# Designing a minibinder for a Priestia cobalamin B12-binding domain-containing protein

The target was a cobalamin B12-binding domain-containing protein from Priestia.

Target sequence: MLQRNRALLFCIEGEEHYLGIKMIAGLMREQGWEVKNLGANLPLPFALKSIERWDPDVVYLSISQVQLLPDLQKYIAEIESMPQHPLVLVGSRLLNTHDLSASGSSKIIFINHIQAFKD

Starting minibinder sequence: MSKKLKKKLKKQLKQVEKEQEKMAAAGGGSDDGDATIVVKNLAIIKLAFKALKKAMKKKRKSKKPLNLGELFSLFLSEFKKKIKEALAKD

This is the structural model for those sequences.
Amino acid sequence: MLQRNRALLFCIEGEEHYLGIKMIAGLMREQGWEVKNLGANLPLPFALKSIERWDPDVVYLSISQVQLLPDLQKYIAEIESMPQHPLVLVGSRLLNTHDLSASGSSKIIFINHIQAFKD
Amino acid sequence: MSKKLKKKLKKQLKQVEKEQEKMAAAGGGSDDGDATIVVKNLAIIKLAFKALKKAMKKKRKSKKPLNLGELFSLFLSEFKKKIKEALAKD
């Protein structure tokens, strides 16, 4: 119970491609992380409530559709405003073709799970 | 370790060191500005998760709350250590 490392994983609302977070959840569990994978298409209010209730150390957001990038920025901003201040990871195949850098004072680890399987 | 993976580890190390230098230049332990790291290789992703785990453990032992900038810096330090260890085992 004590000193557990908690990761909350989900695809943002509108994102149905969940196999990436399933793979990442497995990798993190292998390394001793406690993982809650909330699956695809998770609306922002439910994401925020889950963070509030479970207090994860890390939140992993998955996105694979370019039209959802404005929504991603909203998720990041809202999560960063929470008193828990979890570290944000973003998983996306879009990293092959787009610069997903956040603006402002964000601190983000980007994971390209599509490229990880090719290499 | 393959030559491809060794090359990718060296590239990742340079990215980490560059980001550390950028954050140090911001001065004063400030949480100002963006800081990002991109990880693209499965073996290196595993190292990143191990480094995150170590950084979170150290955050929990801290007497004061760490802001996001301080936490990210701690992650970069641990990630650099893991990359260097992997390179040294070759």
């Amino acid at each position: 119970m004590l000193q557990r490392n908690r990761a909350l994983l989900f695809c943002i609302e509108g994102e149905e491609h969940y196999l990436g977070i399933k793979m990442i959840a497995g990798l993190m569990r292998e390394q001793g992380w406690e993982v809650k994978n909330l699956g695809a298409n998770l609306p922002l209010p439910f994401a925020l409530k889950s963070i509030e209730r479970w207090d994860p150390d890390v939140v992993y957001l998955s996105i694979s559709q370019v039209q959802l990038l404005p929504d991603l920025q909203k998720y990041i901003a809202e999560i960063e405003s929470m008193p828990q201040h979890p570290l944000v990871l973003v998983g996306s195949r879009l990293l092959n073709t787009h610069d997903l850098s956040a603006s402002g004072s964000s601190k983000i680890i980007f994971i390209n799970h599509i490229q990880a399987f090719k290499d | 370790m393959s030559k491809k993976l060794k090359k990718k580890l060296k590239k990742q190390l340079k990215q980490v060191e560059k980001e550390q230098e950028k954050m140090a230049a911001a001065g004063g332990g400030s949480d100002d500005g963006d800081a990002t790291i991109v990880v693209k290789n499965l073996a290196i992703i595993k190292l990143a998760f191990k480094a995150l785990k170590k950084a979170m453990k150290k955050k929990r032992k801290s007497k004061k709350p760490l802001n996001l900038g301080e936490l990210f810096s701690l992650f970069l330090s641990e990630f650099k250590k893991k990359i260097k260890e992997a390179l040294a085992k070759d």

All structures and binding outcomes described here were computed, and none was measured.

## Candidate 1: A35S + L42F + K46E

Modelling placed A35S + L42F + K46E below the starting design, which remained the running best. The binder's Ser35 kept alanine's backbone hydrogen bonds to target Ser106 and Ile108, and its Glu46 kept lysine's contacts with target Leu27 and Gln31. The binder's Phe42 still touched target Ala116 but lost leucine's contact with Leu27. These modest shifts did not single out a responsible mutation.

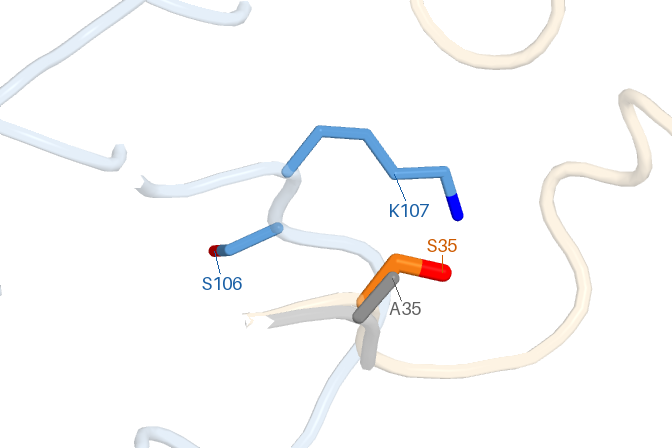
A35S beside target Ser106 and Lys107, with the old side chain in gray, the new one in orange and target residues in blue. In every panel, a dashed line is a polar contact in that particular model; the text counts only contacts that most of the models share.

## Candidate 2: K8H + G33Y + T36M

Predicted binding deteriorated sharply after K8H + G33Y + T36M, and no reliable complex emerged. In the running best, the binder's Lys8 formed a salt bridge with target Asp119, its Gly33 backbone bonded to target Lys107, and its Thr36 lay against target Phe110. Histidine is mostly uncharged at neutral pH and would replace that salt bridge poorly, although either bulkier substitution could also have mattered.

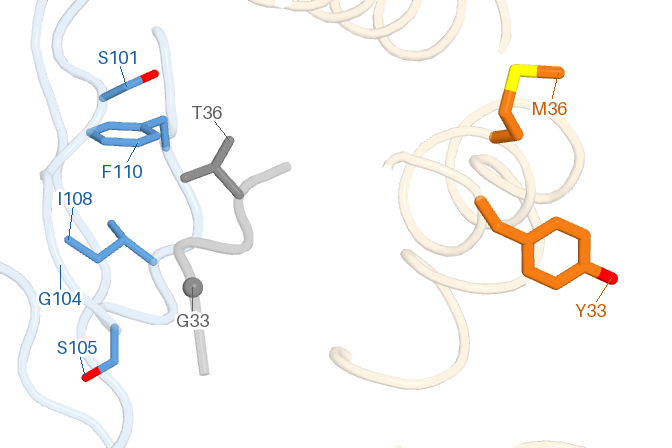
G33Y and T36M laid onto the earlier design's pose, near target Ser101, Gly104, Ser105, Ile108 and Phe110.

## Candidate 3: L52W + K59T

The model suggested that L52W + K59T severely hindered recognition, leaving the binder without a dependable placement. Both positions lay in the binder's second helix, where Leu52 had nestled among target Trp33, Leu89 and Ile109, while Lys59 only grazed target Gln84. Tryptophan may have been too large for that hydrophobic site, though it was not tested alone.

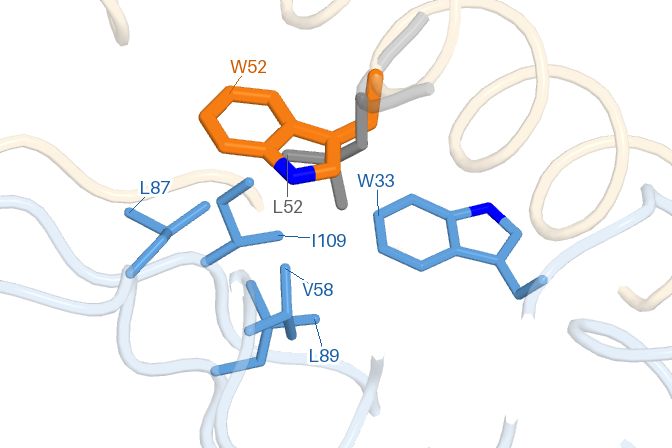
L52W among target Trp33, Val58, Leu87, Leu89 and Ile109.

## Candidate 4: G33A + R60H + L68M

Introducing G33A + R60H + L68M greatly lowered the expected affinity, and the docking became uncertain. The binder's Arg60 had hydrogen-bonded to target Arg4 and Asn5 and formed a salt bridge with Asp57. Its Leu68, in the third helix, had rested on target Glu80 and His85. Histidine lacks arginine's reach, methionine is floppier than leucine, and alanine restricts a loop more than glycine, but their effects could not be separated.

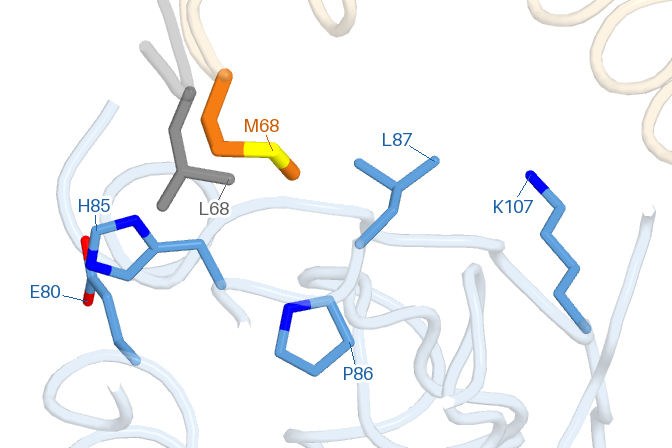
L68M near target Glu80, His85, Pro86, Leu87 and Lys107.

## Candidate 5: I37N + F49V

In the I37N + F49V variant, the modelled hold on the target was much weaker. The binder's Ile37 had paired its backbone with the target strand at Ile108 and Phe110 while its side chain covered Ile109. Polar Asn37 only brushed these residues. In the binder's second helix, Val49 kept phenylalanine's contact with target Met28 and touched Gln31, but lost Ile24 and Leu27. Poorer strand pairing and reduced hydrophobic coverage were both plausible causes.

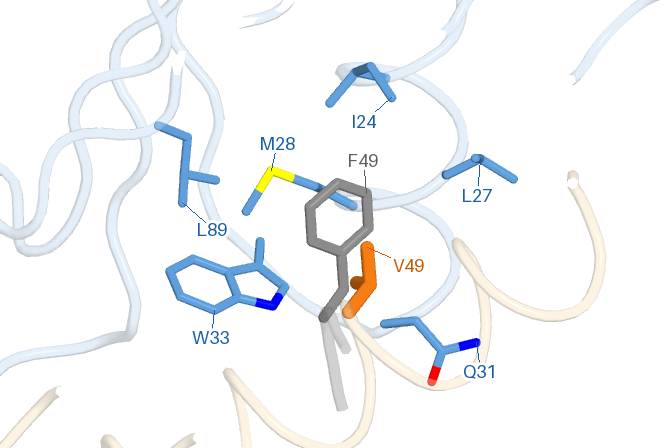
F49V facing target Ile24, Leu27, Met28, Gln31, Trp33 and Leu89.

## Candidate 6: G33Y + D34N

The G33Y + D34N variant was predicted to bind much like the running best and was not retained. In the loop before the binder's strand, Tyr33 preserved the backbone bond to target Lys107 and also leaned against that residue. The binder's Asn34 bonded to the target backbone at Ala102 and Ser105, as well as at aspartate's partners, Gly104 and Ser106. Tyrosine could therefore be accommodated, pointing suspicion in candidate 2 toward K8H or T36M.

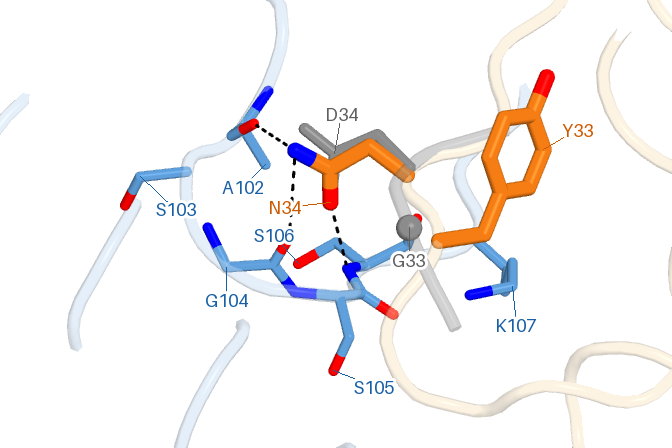
D34N and G33Y along the target segment from Ala102 to Lys107.

## Candidate 7: L52M + K53L + R60E

Modelling put L52M + K53L + R60E roughly level with the running best, which stayed unchanged. The binder's Met52 preserved leucine's contacts with target Trp33, Leu89 and Ile109, as suits a flexible hydrophobe of similar size. Its Leu53 stayed against target Asn5 and Trp33 but gave up lysine's bond to Gln31. The binder's Glu60 lost arginine's hydrogen bonds and salt bridge, so that network appeared dispensable in this combination.

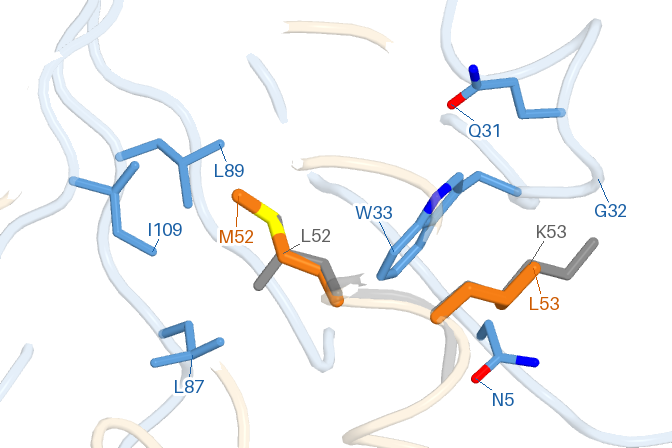
L52M and K53L near target Asn5, Gln31, Trp33, Leu87, Leu89 and Ile109.

## Candidate 8: I37M + F49D + F72Y

Computed binding fell steeply after I37M + F49D + F72Y, with no trustworthy arrangement of the chains. The binder's Ile37 and Phe72 had both covered target Ile109, and its Phe49 had covered target Ile24, Leu27 and Met28. Burying aspartate against that nonpolar helix face would be costly. Methionine's weaker preference for strands and tyrosine's added hydroxyl may also have contributed.

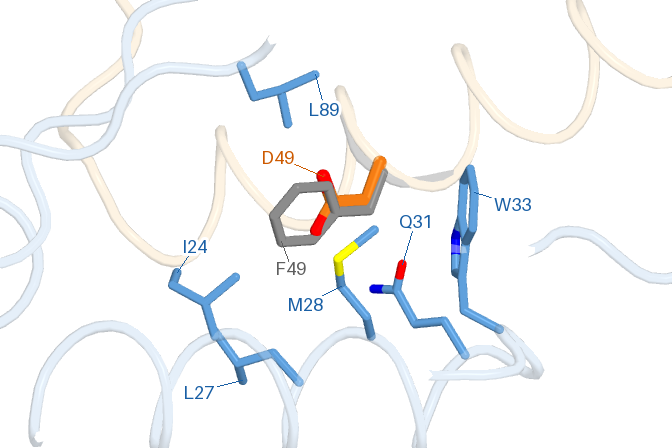
F49D laid onto the earlier design's pose, facing target Ile24, Leu27, Met28, Gln31, Trp33 and Leu89.

## Candidate 9: N41Y + R60Q

According to the model, N41Y + R60Q strongly impaired recognition, and no convincing complex formed. The binder's Asn41, in the loop after its strand, had made only glancing contact with target Ala116 and Asp119. Its Gln60 could not supply a salt bridge to target Asp57, but candidate 7 had tolerated that loss. The bulky tyrosine was thus the likelier suspect.

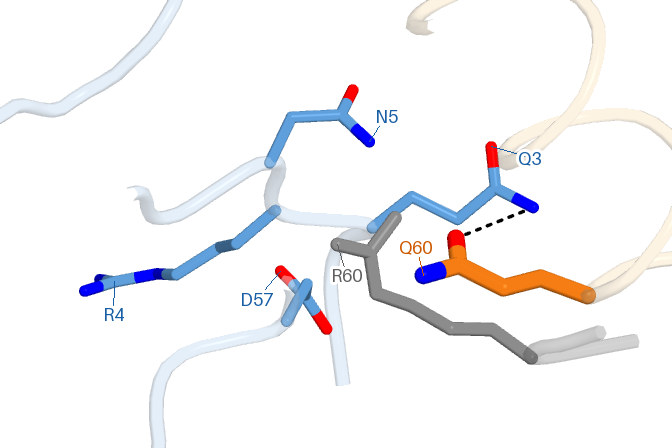
R60Q near target Gln3, Arg4, Asn5 and Asp57.

## Candidate 10: D32F + K59Y + R60H

Introducing D32F + K59Y + R60H cut the predicted affinity sharply. The binder's Phe32 gained packing and a backbone bond with target Lys107, its Tyr59 found no stable partner, and its His60 retained only a hydrogen bond to target Asp57. Meanwhile, binder Asp34 and Ala35 lost their bonds to target Ser106. The new contacts apparently did not offset this fraying at the start of the strand and the losses at position 60.

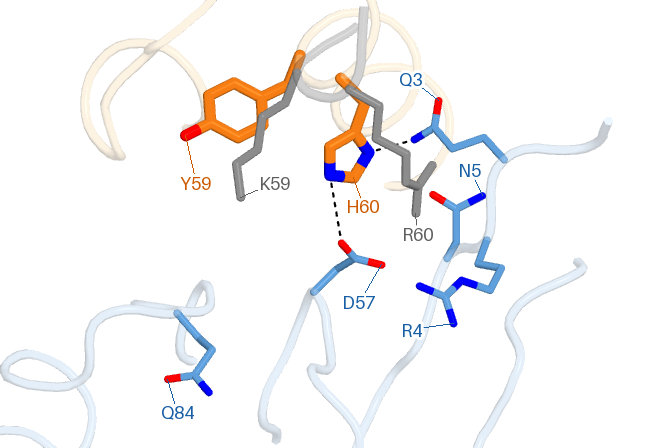
R60H and K59Y near target Gln3, Arg4, Asn5, Asp57 and Gln84.

## Candidate 11: R60E + F75W

With R60E + F75W, the binder's expected grip was weaker. Its Glu60 again lost arginine's polar network, while Trp75, in its third helix, touched target Ile109 as phenylalanine had. Elsewhere, binder Leu52 lost target Leu89 and picked up Leu87. Since R60E had been tolerated in candidate 7, the larger ring may have disturbed the shared hydrophobic packing.

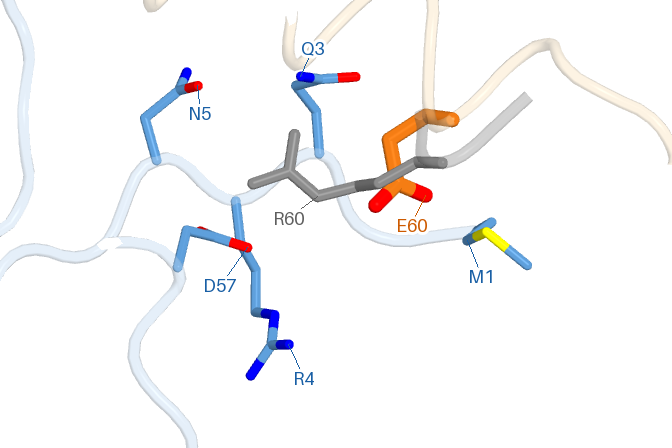
R60E near target Met1, Gln3, Arg4, Asn5 and Asp57.

## Candidate 12: D34N + R60Q

The D34N + R60Q variant was computed to bind about as well as the running best and was set aside. The binder's Asn34 kept its bonds to target Gly104 and Ser106 and added contact with Ser103. Its Gln60 retained only the bond to the backbone of target Arg4. Tolerance of glutamine here strengthened the case against N41Y in candidate 9.

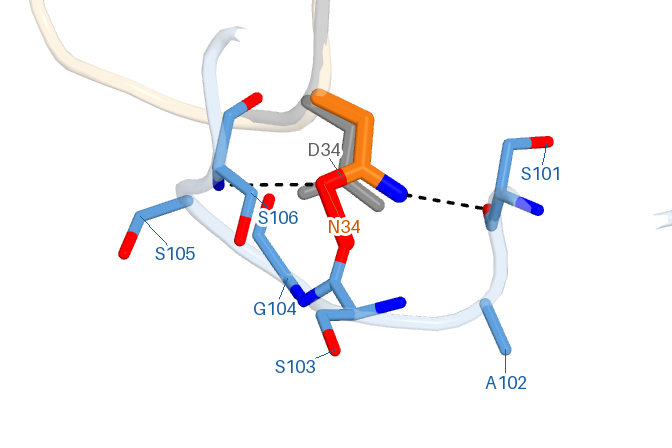
D34N beside the target segment from Ser101 to Ser106.

## Candidate 13: A25K + D34N + L42P

The prediction ranked A25K + D34N + L42P alongside the running best, so none was kept. Binder position 25, in the first helix, had no lasting target contact with either side chain. The binder's Asn34 bonded to the backbone of target Ala102 and Ser106. Its Pro42 gave up leucine's contacts with target Leu27 and Ala116, suggesting that these mattered little and did not by themselves explain candidate 1.

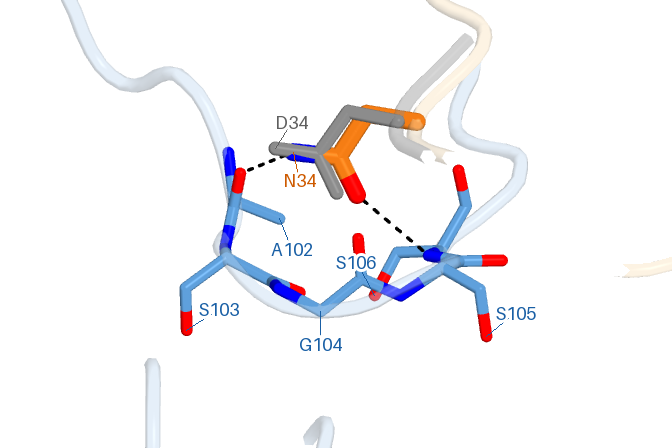
D34N beside target Ala102, Ser103, Gly104, Ser105 and Ser106.

## Candidate 14: I37H + V39R

Modelled binding worsened drastically after I37H + V39R, and the binder could not be placed with confidence. Its Ile37 and Val39 had paired with the target backbone at Ile108, Phe110 and Asn112, with their side chains on Ile109 and Ile111. Such branched hydrophobes favor strands and exclude water well. Polar histidine and long, charged arginine probably suited this surface poorly.

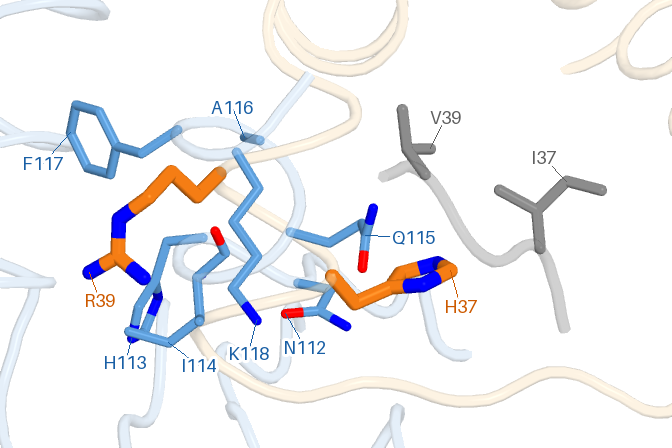
I37H and V39R laid onto the earlier design's pose, with target residues Asn112 to Lys118 drawn.

## Candidate 15: N41E + L42K

The model suggested that N41E + L42K hardly affected recognition, and the running best stood. The binder's Glu41 only skimmed target Ala116. Its Lys42 lost target Leu27 but lay against Ala116 and Phe117, as lysine's hydrocarbon stem allows. This edge of the interface seemed to accept charged residues.

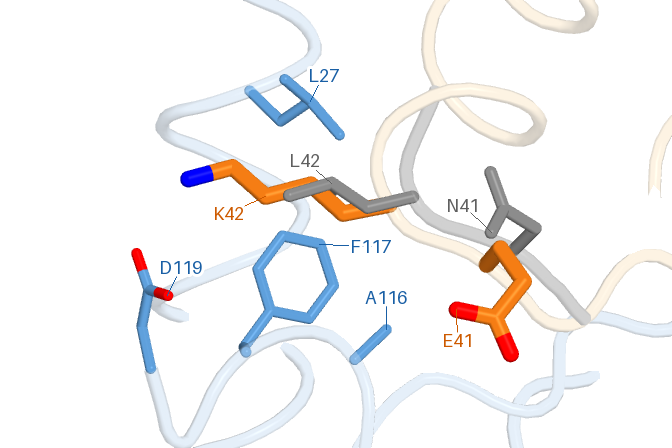
L42K and N41E near target Leu27, Ala116, Phe117 and Asp119.

## Candidate 16: I37V + K59R

Introducing I37V + K59R raised the predicted affinity, and this candidate became the running best. The binder's Val37 preserved the backbone pairing with target Ile108 and Phe110, although it lost contact with Ile109. Where lysine had only grazed target Gln84, the binder's Arg59 bonded to the backbones of Gln84 and His85. Arginine's guanidinium group suits backbone carbonyls and may explain the gain, but neither mutation was tested alone.

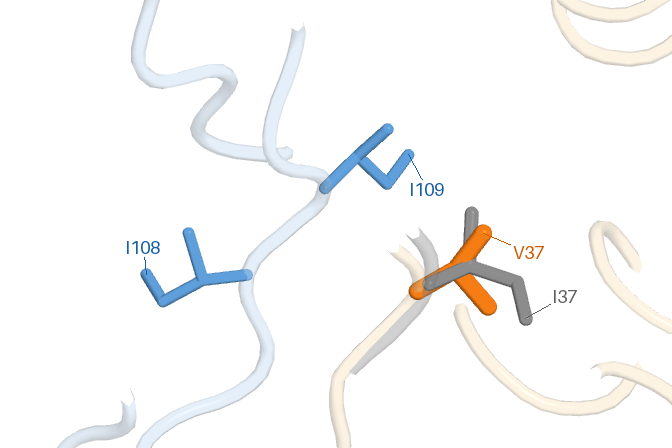
I37V beside target Ile108 and Ile109.

## Candidate 17: D34N + F49L

In the D34N + F49L variant, the computed hold was about equal to that of candidate 16, which remained the running best. The binder's Asn34 rearranged the loop bonds, engaging target Ala102, Gly104 and Ser106. Its Leu49 touched only target Met28, whereas phenylalanine had also reached Ile24, Leu27, Gln31 and Leu89. The contacts did not readily explain this tolerance, although a new bond from binder Lys50 to target Gln31 may have compensated.

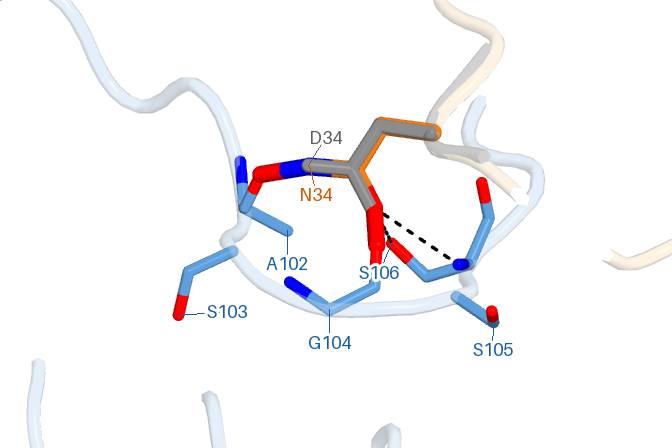
D34N next to the target loop from Ala102 to Ser106.

## Candidate 18: L68V + F72L

The L68V + F72L variant was predicted to be a far weaker binder than the running best. In the binder's third helix, Val68 exchanged target Glu80 for His85, while Leu72 kept target Lys107 and Ile109 but lost Leu87 and Ile108. The binder's Ala35 also lost its backbone pairing with target Ser106 and Ile108. The larger original side chains may have helped to support the strand.

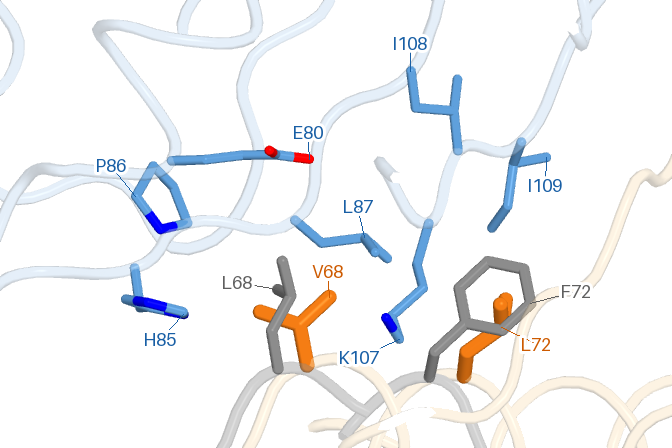
L68V and F72L near target Glu80, His85, Leu87, Lys107, Ile108 and Ile109.

## Candidate 19: D34N + V38T + K40D

Modelling placed D34N + V38T + K40D above the running best, and all were carried forward. The binder's Asn34 bonded to target Ala102 and Ser106, and its Thr38 stayed on target Phe110. Its Asp40 kept lysine's contact with target Asn112 and backbone bond to Ala116, and added contact with Gln115. Binder Val37 also regained target Ile109. Every earlier candidate containing D34N had been neutral, so the gain may have come from the other mutations or from the combination.

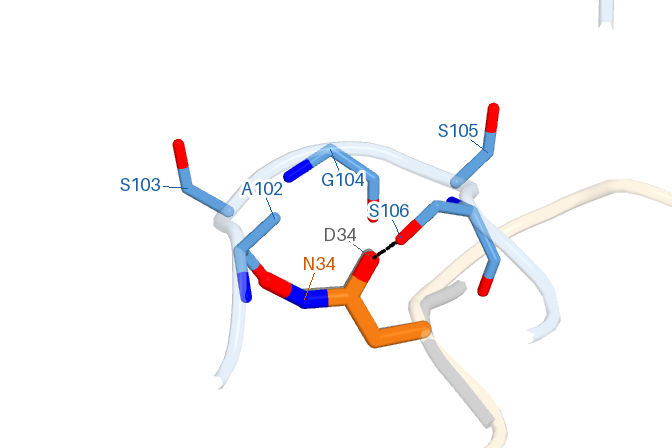
D34N facing target Ala102, Ser103, Gly104, Ser105 and Ser106.

## The final design

Candidate 19 was the best overall, carrying D34N + I37V + V38T + K40D + K59R. It was predicted to bind better than the starting design, with a confidently modelled interface.

Final sequence: MSKKLKKKLKKQLKQVEKEQEKMAAAGGGSDDGNATVTVDNLAIIKLAFKALKKAMKKRRKSKKPLNLGELFSLFLSEFKKKIKEALAKD

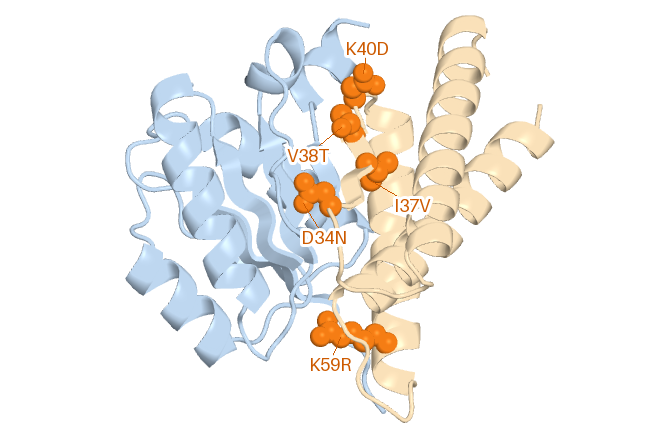
The final complex, with the target in pale blue, the binder in pale orange and side chains that differ from the start as orange spheres.

## What this target wants from a binder

The predictions favored a binder strand, positions 35 to 39, paired with the target backbone from Ser106 to Asn112. Branched hydrophobes suited binder positions 37 and 39, over target Ile109 and Ile111. Variants with asparagine, histidine or methionine at 37, or arginine at 39, fared much worse.

The models also favored hydrophobic packing from the binder's helices: phenylalanine or leucine at 49 against the target helix around Met28, leucine or methionine at 52 by target Trp33, and the original Leu68, Phe72 and Phe75. Combinations to avoid included valine or aspartate at 49, tryptophan at 52 or 75, and the tested replacements at 68 and 72.

Around this core, the preferred design had binder Lys8 near target Asp119, Arg59 at the backbone of target Gln84, and polar Asn34, Thr38 and Asp40 along the strand and its flanking loops. Binder positions 42 and 60 tolerated some substitutions, although variants with Phe42, His60 or Tyr41 ranked lower. Because mutations always came in groups, each single-residue preference remained an inference.